A binder for this site on 3-hydroxybutyryl-CoA dehydrogenase from Chloroflexota had to satisfy several kinds of chemistry at once. A strand edge offered backbone hydrogen bonds, a helix face and a loop tryptophan offered nonpolar surface, and among them lay acidic side chains, which are costly to strip of water. All structures and changes in binding described here were computed, not measured.

The target sequence was: MKVAIAGERPFVQEIGKLCVEAGHDTVVYLVEDFHSAVQSGWAMPEAANADVAIELHNETAASKEELLVSLGAAIPPNALLFTSALATSVTQAASWVRNPERVIGFGVVPPIKRQGIVELAKGLLTTDETLERAMQFAATMNYESVVVADGPGLVRARTICCLINEAAGALLEGVATAADIDKAMKLGTNYPYGPLEWGDYIGLDTVLGVMNGLFNEWGEDRYRPSPMLKRLVQARKLGRKTGAGFYQYEKS

The starting nanobody was: EVQLVESGGGVVQPGGSLRLSCAASGFTVSDYVMYWYRQAAGIERELIARILTDGTTDYVDSVKGRFTISRDNSENTMYLQMNSLRAEDTGLYYCAKDLYKNARFFELIWGQGTLVTVSS

Predicted structure:
């Protein structure tokens, strides 16, 4: 199929690789490059023939909206449009897009496996036909689909980011070192990563976005971002992608 | 190993012409979408031309009609013929390829660049 991907690192690389390896004819844009390509006319030949578009931008609601408006206008009216449902609900994302019935939410948390399970969520405007098309597309990449209810972070990202946020709180309160928190959790849960190292892999800006999305949606204190998480993001210590987060990844 | 080596840059007067070459090794040029980018001082690289695997070519409006991208499969080389050069065409010119045959703008592999200076 012809696939157009637009969003941010590391998501566009990981999803782009899956689409390319599945044999799809794939175009991949960083957000800034997509906007540039629309302005200069480079995006129209690629987007006008897309069967599927995948939006992977969660930095801010305003920048996500801008991308979805542009991407939705550039692709055919009946093209399937995946939106990354991390910080924003599927219903909200679909409300920004012309032809909202074609919008389907999905949840991804890095590292993304070559095969497995993907969460799919309908917004209030999404049709059952769109869901079926999304399940068929996921199958082309060896993914089994699990249908979940709409909401920021769906199931996996919501749960993991809440775990990361709690671990950040424990670190701030001096309960243990980052390494000991991760060791205890990794050995105790048999998860592939401890929560703090996982947060650094996902990107702490993304984790904060999910926590803010959950807090805005539910208004409950358990979703309030930890001050440590907020301060790391303010300092632009976003994890592996910046060389520092809860941990240091590069030495001088 | 995959390598791209640009050549043919130089100093030229406005209205002049240059032909840039991009010699490829480690892959077959015709199997991939190939690109020319340019970078003026203090500005990010901009895409100016590309050639698809089927030979279709695309250009940014500012070079359309003046620049021609082509390839020679027997020499495994891509070219950029630049005619009617203007001062604003001054910059470093890079060739690039996609890492994957079925992708565009994804994980680009770059050459080192060749300098084009258009001045009187």
């Amino acid at each position: 199929m012809k696939v157009a991907i637009a969003g941010e690192r590391p998501f566009v690389q990981e999803i782009g690789k899956l689409c390319v390896e599945a044999g799809h004819d794939t175009v991949v844009y960083l957000v800034e490059d997509f906007h540039s390509a629309v302005q200069s006319g480079w995006a129209m030949p690629e987007a006008a023939n897309a069967d599927v578009a995948i939006e992977l931008h969660n930095e801010t609601a305003a920048s996500k909206e801008e991308l979805l408006v542009s991407l939705g206008a550039a692709i055919p009216p009946n093209a399937l449009l995946f939106t990354s449902a991390l910080a924003t609900s599927v219903t909200q994302a679909a409300s920004w897009v012309r032809n909202p019935e074609r919008v389907i939410g999905f949840g991804v948390v890095p590292p993304i496996k070559r095969q497995g399970i993907v969460e799919l969520a309908k917004g209030l405007l999404t049709t059952d036909e769109t869901l079926e098309r999304a399940m068929q597309f996921a199958a082309t990449m060896n993914y089994e689909s699990v249908v979940v209810a709409d909401g920021p972070g769906l199931v996996r990202a919501r749960t993991i980011c809440c775990l990361i946020n709690e671990a950040a709180g424990a670190l701030l309160e001096g309960v243990a070192t980052a390494a000991d928190i991760d060791k205890a959790m990794k050995l105790g849960t048999n998860y592939p990563y401890g929560p703090l190292e996982w947060g650094d892999y996902i990107g702490l800006d993304t984790v904060l976005g999910v926590m803010n999305g959950l807090f805005n949606e539910w208004g409950e204190d358990r979703y309030r971002p930890s001050p440590m998480l907020k301060r790391l993001v303010q300092a632009r210590k976003l994890g592996r992608k910046t060389g520092a987060g809860f941990y240091q990844y590069e030495k001088s | 190993e995959v390598q791209l080596v640009e050549s043919g840059g130089g100093v030229v007067q406005p209205g002049g012409s240059l032909r840039l070459s991009c010699a490829a090794s480690g892959f077959t040029v015709s199997d991939y979408v190939m690109y020319w980018y340019r970078q003026a001082a203090g500005i990010e690289r901009e895409l100016i031309a590309r050639i698809l695997t089927d030979g279709t070519t695309d250009y940014v409006d500012s070079v359309k009609g003046r620049f021609t991208i082509s390839r020679d499969n027997s020499e495994n080389t891509m070219y950029l013929q630049m005619n009617s050069l203007r001062a604003e065409d001054t910059g470093l010119y890079y060739c690039a390829k996609d890492l994957y045959k079925n992708a565009r703008f994804f994980e680009l592999i770059w050459g080192q660049g060749t300098l084009v200076t258009v001045s009187s």

Residues are numbered sequentially along each chain, not by an antibody scheme. At the start, the binder's CDR3 loop paired its backbone with the target strand at Thr26 and Val28 and laid Phe106 against the neighbouring helix. Binder Leu47, Arg50, Asp58 and Val60, from CDR2 and the framework, gathered around target Trp42.

Introduced into CDR3 in the first trial, Tyr100 to Asp and Arg104 to Lys were a large setback for predicted binding. Arginine had formed salt bridges with target Asp25 and Glu46, whereas lysine bridged only to Asp25. Asp100 still touched target Val20, but set a charge against that nonpolar side chain. The starting design remained the running best.

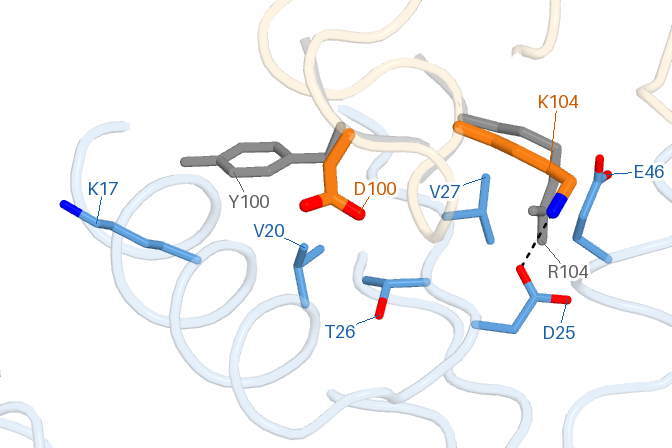
Arg104 to Lys and Tyr100 to Asp near target Val20, Asp25 and Glu46, with old side chains gray, new ones orange and target residues blue. Here and below, any dashes link polar atoms that lie close in one sampled model; the text follows the consensus of the predictions, so the two can differ.

After Asp58 to Asn and Arg104 to Ser, predicted binding was far worse than that of the running best. The old residues had touched target Trp42 and the acidic pair, respectively. The variant could not be placed reliably, so its contacts offered no explanation.

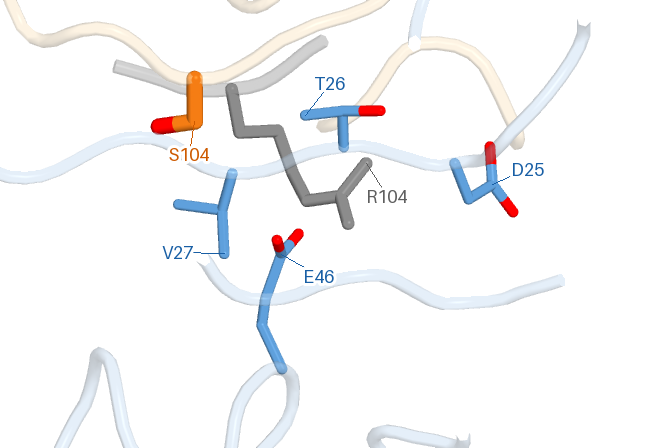
Arg104 to Ser, with target Asp25, Val27 and Glu46.

Arg104 to Phe, Phe105 to Met and Phe106 to His were predicted to leave the binder holding the target much less tightly. No dependable arrangement emerged. The mutations had replaced a stretch that covered both the target's strand and its helix, and none could be blamed alone.

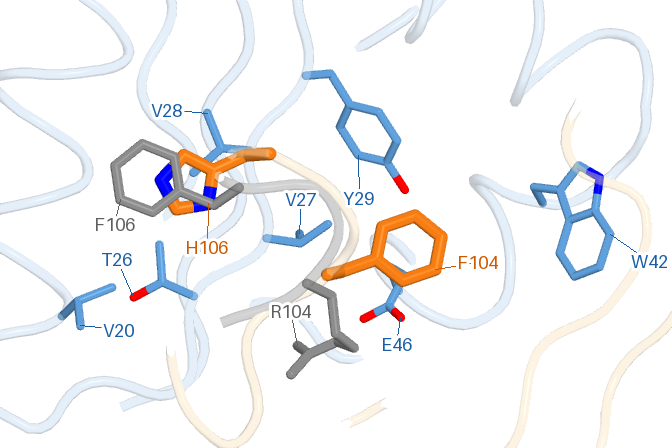
Arg104 to Phe and Phe106 to His, overlaid on the earlier pose, near target Val20, Val28 and Glu46.

Carrying Tyr59 to Leu, Tyr100 to Arg and Arg104 to Thr, the modelled complex appeared more stable than the running best. In CDR2, Tyr59 had only grazed target Trp42, while Leu59 bonded to it through the backbone. Binder Leu52 and Asp61 also gained contacts with target Pro45 and Ser40, respectively, and Arg100 stayed on target Val20. Thr104 gave up the salt bridges but kept the strand pairing, which a β-branched residue generally suits. All three mutations were carried forward.

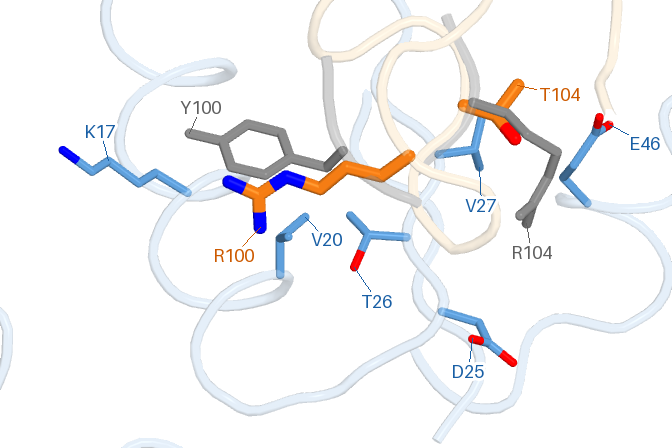
Arg104 to Thr and Tyr100 to Arg, with target Val20, Asp25, Thr26 and Glu46.

In this new background, Asp58 to Arg and Leu59 to Phe were a large setback for computed binding. Arg58 still lay against target Trp42 but lacked the aspartate's hydrogen bond to the backbone of target Ala43, and Phe59 lost the bond to Trp42. This suggested that the target loop called for an acceptor, which arginine's side chain could not supply.

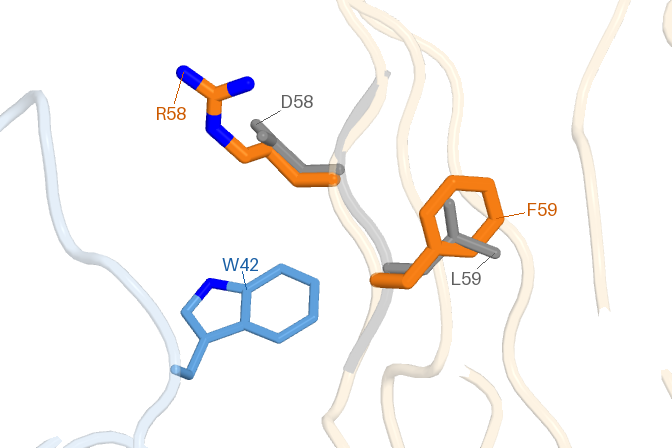
Asp58 to Arg and Leu59 to Phe beside target Trp42, with the old binder overlaid on the new pose.

Binding after Leu52 to Thr, Asn102 to Lys and Thr104 to Tyr was predicted to be worse than that of the running best. The smaller Thr52 let go of target Pro45, and both CDR3 positions lost their backbone bonds to target Thr26. Binder Arg50 also lost its salt bridge to target Glu46. New contacts with target Asp33 apparently did not compensate.

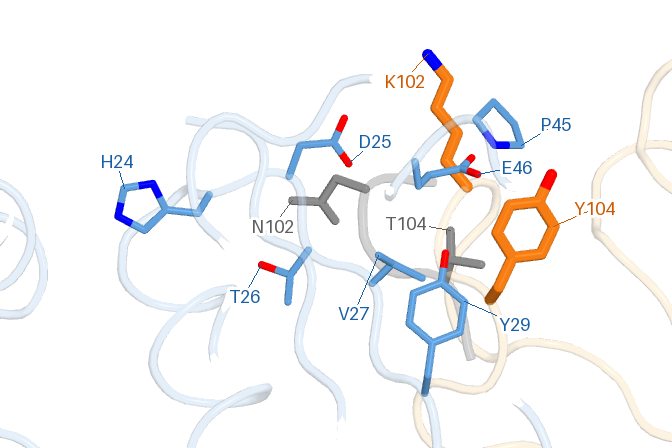
Thr104 to Tyr and Asn102 to Lys, with target Asp25, Thr26, Val27 and Glu46.

Asp58 to Asn, Leu59 to Tyr and Phe105 to Tyr left the binder less tightly bound in the prediction. Tyr105 kept the contact with target Tyr29, reached Trp42 and added a hydrogen bond to Asp33. Against that, the binder's 58 and 59 positions lost their bonds to target Ala43 and Trp42, and bonds to target Ser40 disappeared, which may have outweighed the gain.

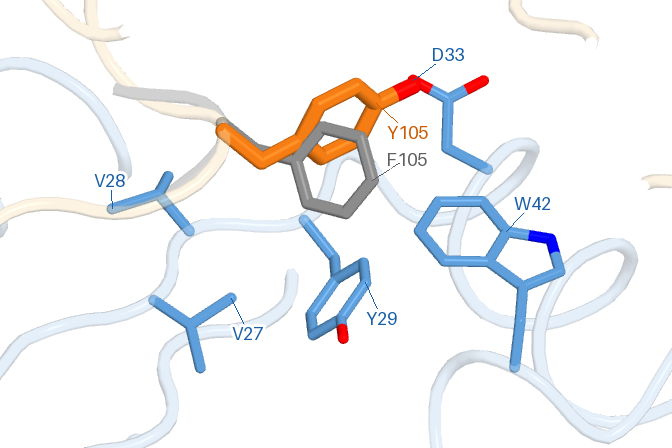
Phe105 to Tyr among target Tyr29, Asp33 and Trp42.

With Asp58 to Asn and Thr104 to Lys, the computed complex appeared far less stable than the running best. Asparagine again missed the backbone of target Ala43. Lys104 preserved the strand pairing but formed no salt bridge, so it may have brought an unpaired charge into the interface.

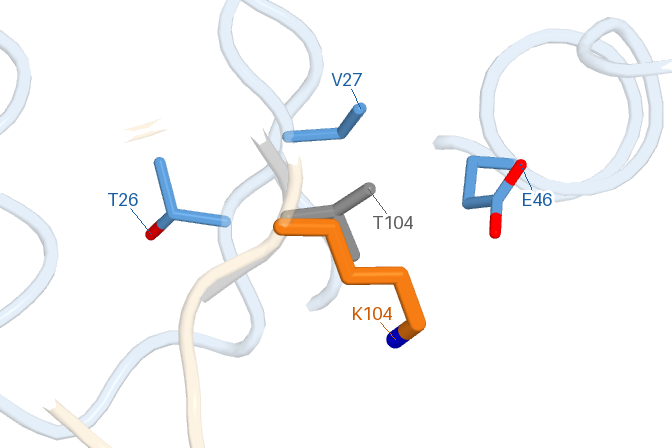
Thr104 to Lys, with target Thr26, Val27 and Glu46.

Introduced together, Arg100 to Asp and Thr104 to Lys were a severe predicted setback. This time lysine did form a salt bridge with target Asp25, so an unpaired charge could not be its whole story. Asp100 stayed on target Val20, while binder Ala103 lost contact with it. As in the first trial, a carboxylate may have suited that nonpolar patch poorly.

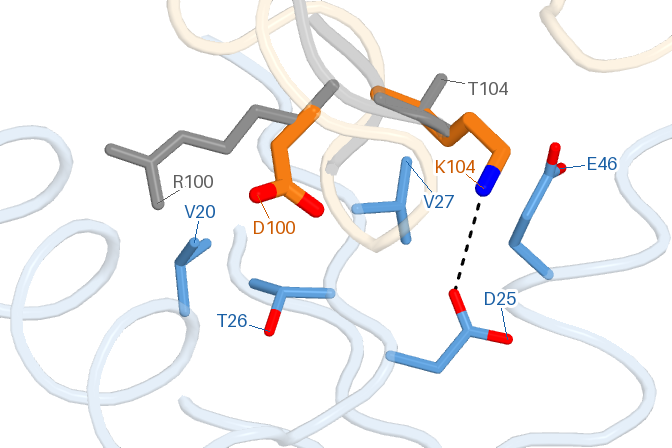
Thr104 to Lys and Arg100 to Asp near target Val20, Asp25 and Glu46.

After Asp58 to Ser, Asn102 to Gly and Phe105 to Glu, expected binding fell far below that of the running best. The model gave no trustworthy placement. Glycine might have loosened the pairing with target Thr26, and glutamate was an unlikely substitute for a ring resting on target Tyr29, but both ideas were conjecture.

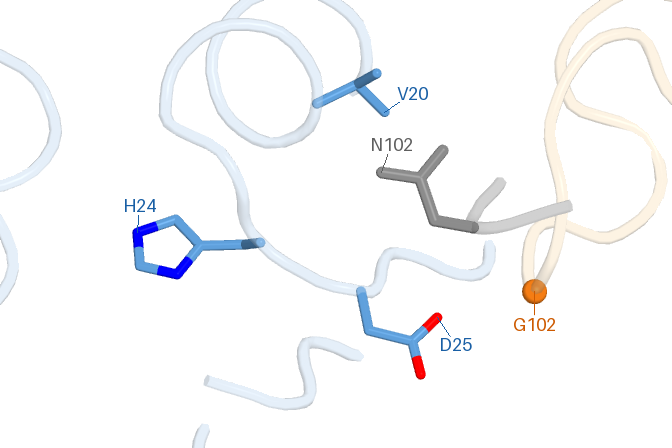
Asn102 to Gly, with target Val20, His24 and Asp25.

Asp58 to Glu and Phe105 to Met were predicted to leave the binder gripping the target more tightly. Longer by a methylene group, Glu58 kept its contacts with target Trp42 and Ala43 and also hydrogen-bonded to the backbone of Met44. The flexible Met105 lay against target Val27 as well as Tyr29. Either change could have supplied the gain, and both entered the running best.

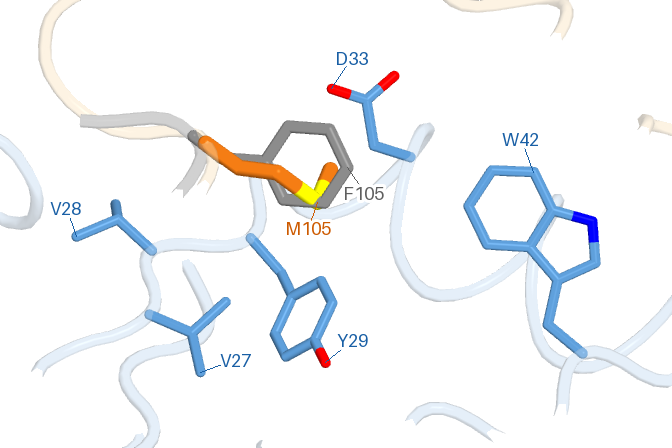
Phe105 to Met, with target Val27, Tyr29 and Trp42.

Carrying Leu59 to Tyr, Thr104 to Arg and Met105 to Phe, all reversions to starting residues, the modelled complex appeared much less stable than the running best. Tyr59 kept the bond to target Trp42, Phe105 added contact with that ring, and Arg104 bridged to target Asp25. Binder Leu52 left target Pro45, but the contacts did not readily explain so large a loss.

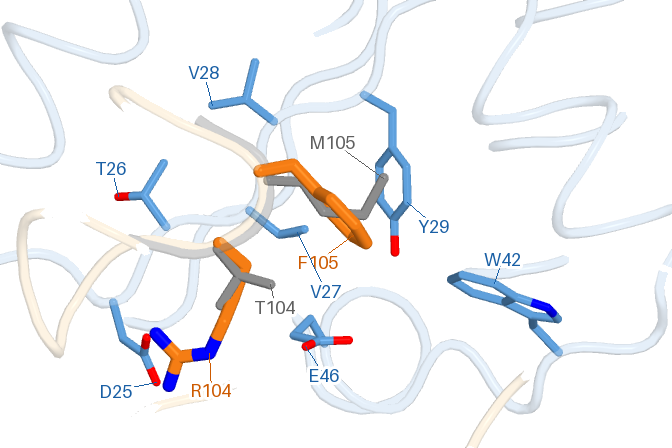
Thr104 to Arg and Met105 to Phe near target Asp25, Tyr29, Trp42 and Glu46.

Leu59 to His and Phe106 to Trp were a major setback for predicted binding. His59 retained the backbone bond to target Trp42. Phe106 had covered target Gln13, Gly16, Lys17, Val20 and Val28, but tryptophan lost Gly16 and Val20. Bonds to target Thr26 and Met44 also vanished, as though the bulkier ring had shifted the binder.

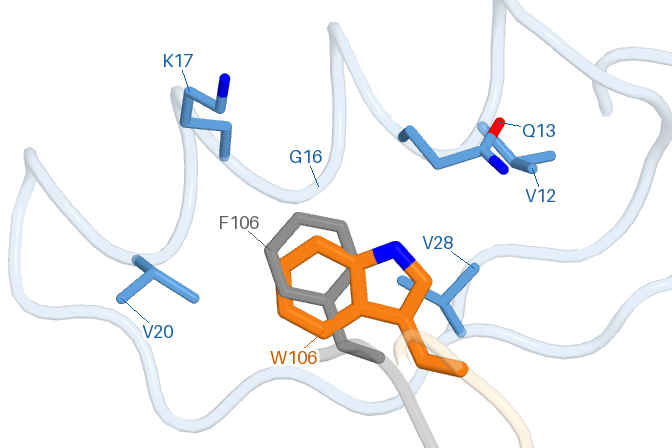
Phe106 to Trp, with target Gln13, Gly16, Lys17, Val20 and Val28.

Computed binding after Asn102 to Arg, Ala103 to Ser and Phe106 to Leu was far worse than that of the running best. Arg102 traded backbone pairing with target Thr26 for a salt bridge to Asp25. Binder positions 100, 103 and 106 all withdrew from target Val20. Even with binder Glu107 bridging to target Lys17, ion pairs seemed a poor exchange for pairing and nonpolar cover.

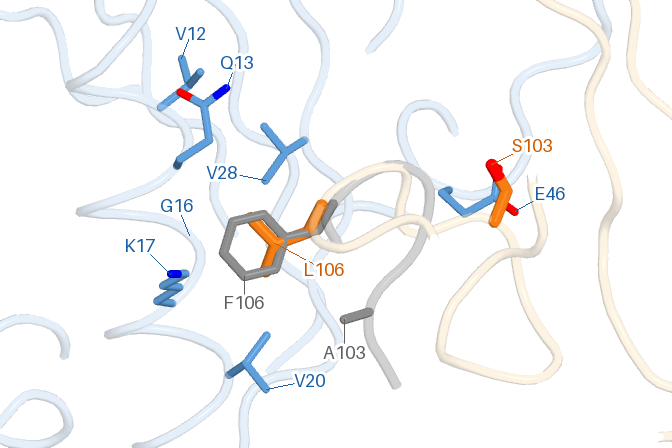
Phe106 to Leu and Ala103 to Ser near target Lys17, Val20, Val28 and Glu46.

Asn102 to Ser, Ala103 to Ser and Thr104 to Arg were expected to leave the binder bound less tightly. The strand pairing survived, and Arg104 gained a salt bridge to target Glu46. However, the more polar Ser103 only brushed target Val20, and CDR2 lost contacts with target Met44 and Pro45, which may have cost more.

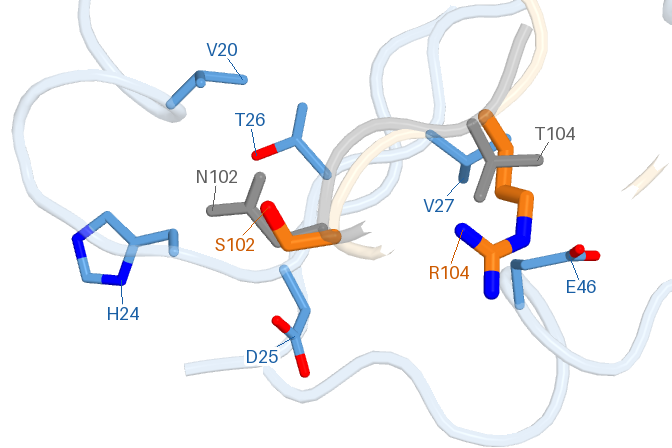
Thr104 to Arg and Asn102 to Ser, with target Asp25, Thr26 and Glu46.

With Arg50 to Ser, Glu58 to Asp and Leu59 to Ser, the predicted complex appeared far less stable than the running best. Each shortened residue lost a polar contact: Ser50 the salt bridge to target Glu46, Asp58 the bond to target Met44, and Ser59 the bond to target Trp42. The remaining packing around that tryptophan was apparently insufficient.

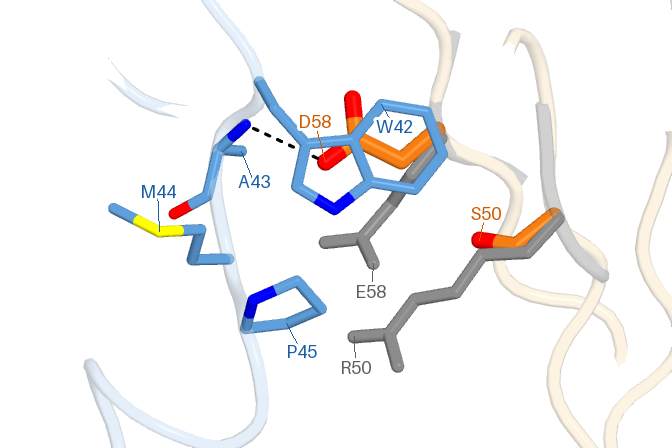
Glu58 to Asp and Arg50 to Ser near target Trp42, Ala43 and Met44, with the old binder overlaid on the new pose.

Introduced into the running best, Thr104 to Tyr and Phe106 to Leu were a roughly neutral change for predicted binding. Tyr104 kept the strand pairing and the contacts with target Val27 and Glu46. Leu106 reached the same target residues as phenylalanine, this time including Val20. The preserved contacts plausibly explained the tie, and neither mutation was kept.

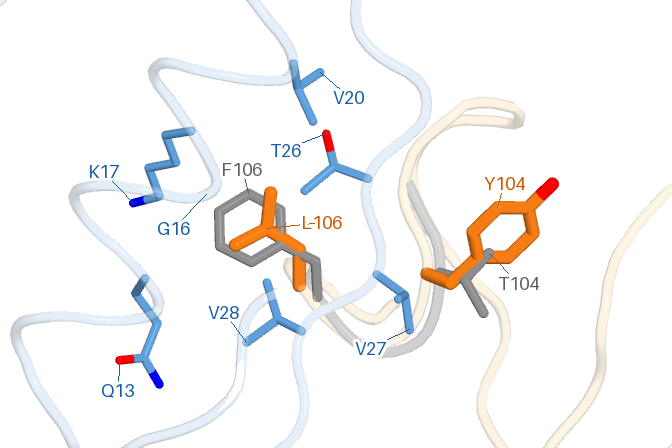
Phe106 to Leu and Thr104 to Tyr, with target Gly16, Val20, Thr26 and Val28.

The best design overall therefore carried Asp58 to Glu, Tyr59 to Leu, Tyr100 to Arg, Arg104 to Thr and Phe105 to Met. It was predicted to bind far better than the start, through a confidently modelled interface.

Its sequence was: EVQLVESGGGVVQPGGSLRLSCAASGFTVSDYVMYWYRQAAGIERELIARILTDGTTELVDSVKGRFTISRDNSENTMYLQMNSLRAEDTGLYYCAKDLRKNATMFELIWGQGTLVTVSS

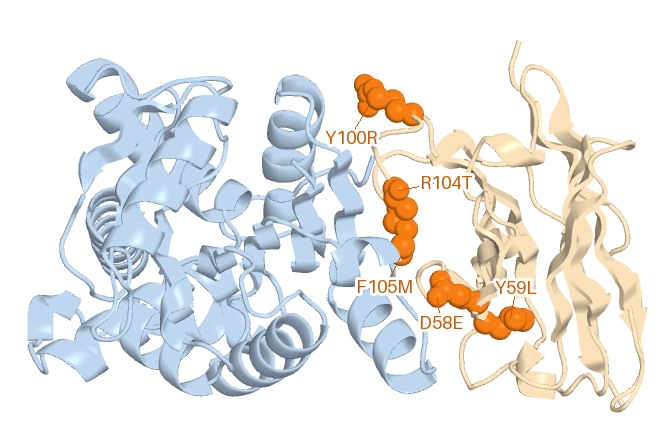
The whole final complex, with the target pale blue, the binder pale orange and side chains that differ from the start as orange spheres.

Because no trial changed a single residue, preferences at individual positions remained inferences. Around the target's Trp42 loop, the predictions favored a CDR2 with a carboxylate at 58 long enough to reach the Ala43 and Met44 backbone, leucine at 59, Leu52 against target Pro45, and Arg50 paired with target Glu46. Every variant with Asn, Ser or Arg at binder position 58 fared worse.

In CDR3, they favored intact backbone pairing from positions 102 and 104 to target Thr26 and Val28, with threonine at 104, although tyrosine was tolerated when the pairing held. They also favored nonpolar cover: Met105 on target Val27 and Tyr29, Arg100 and Ala103 against target Val20, and phenylalanine at 106, or leucine where it still reached Val20. They disfavored designs with aspartate at 100, tryptophan at 106, or lysine or arginine at 102 or 104, even when those cations formed salt bridges with the target's acids.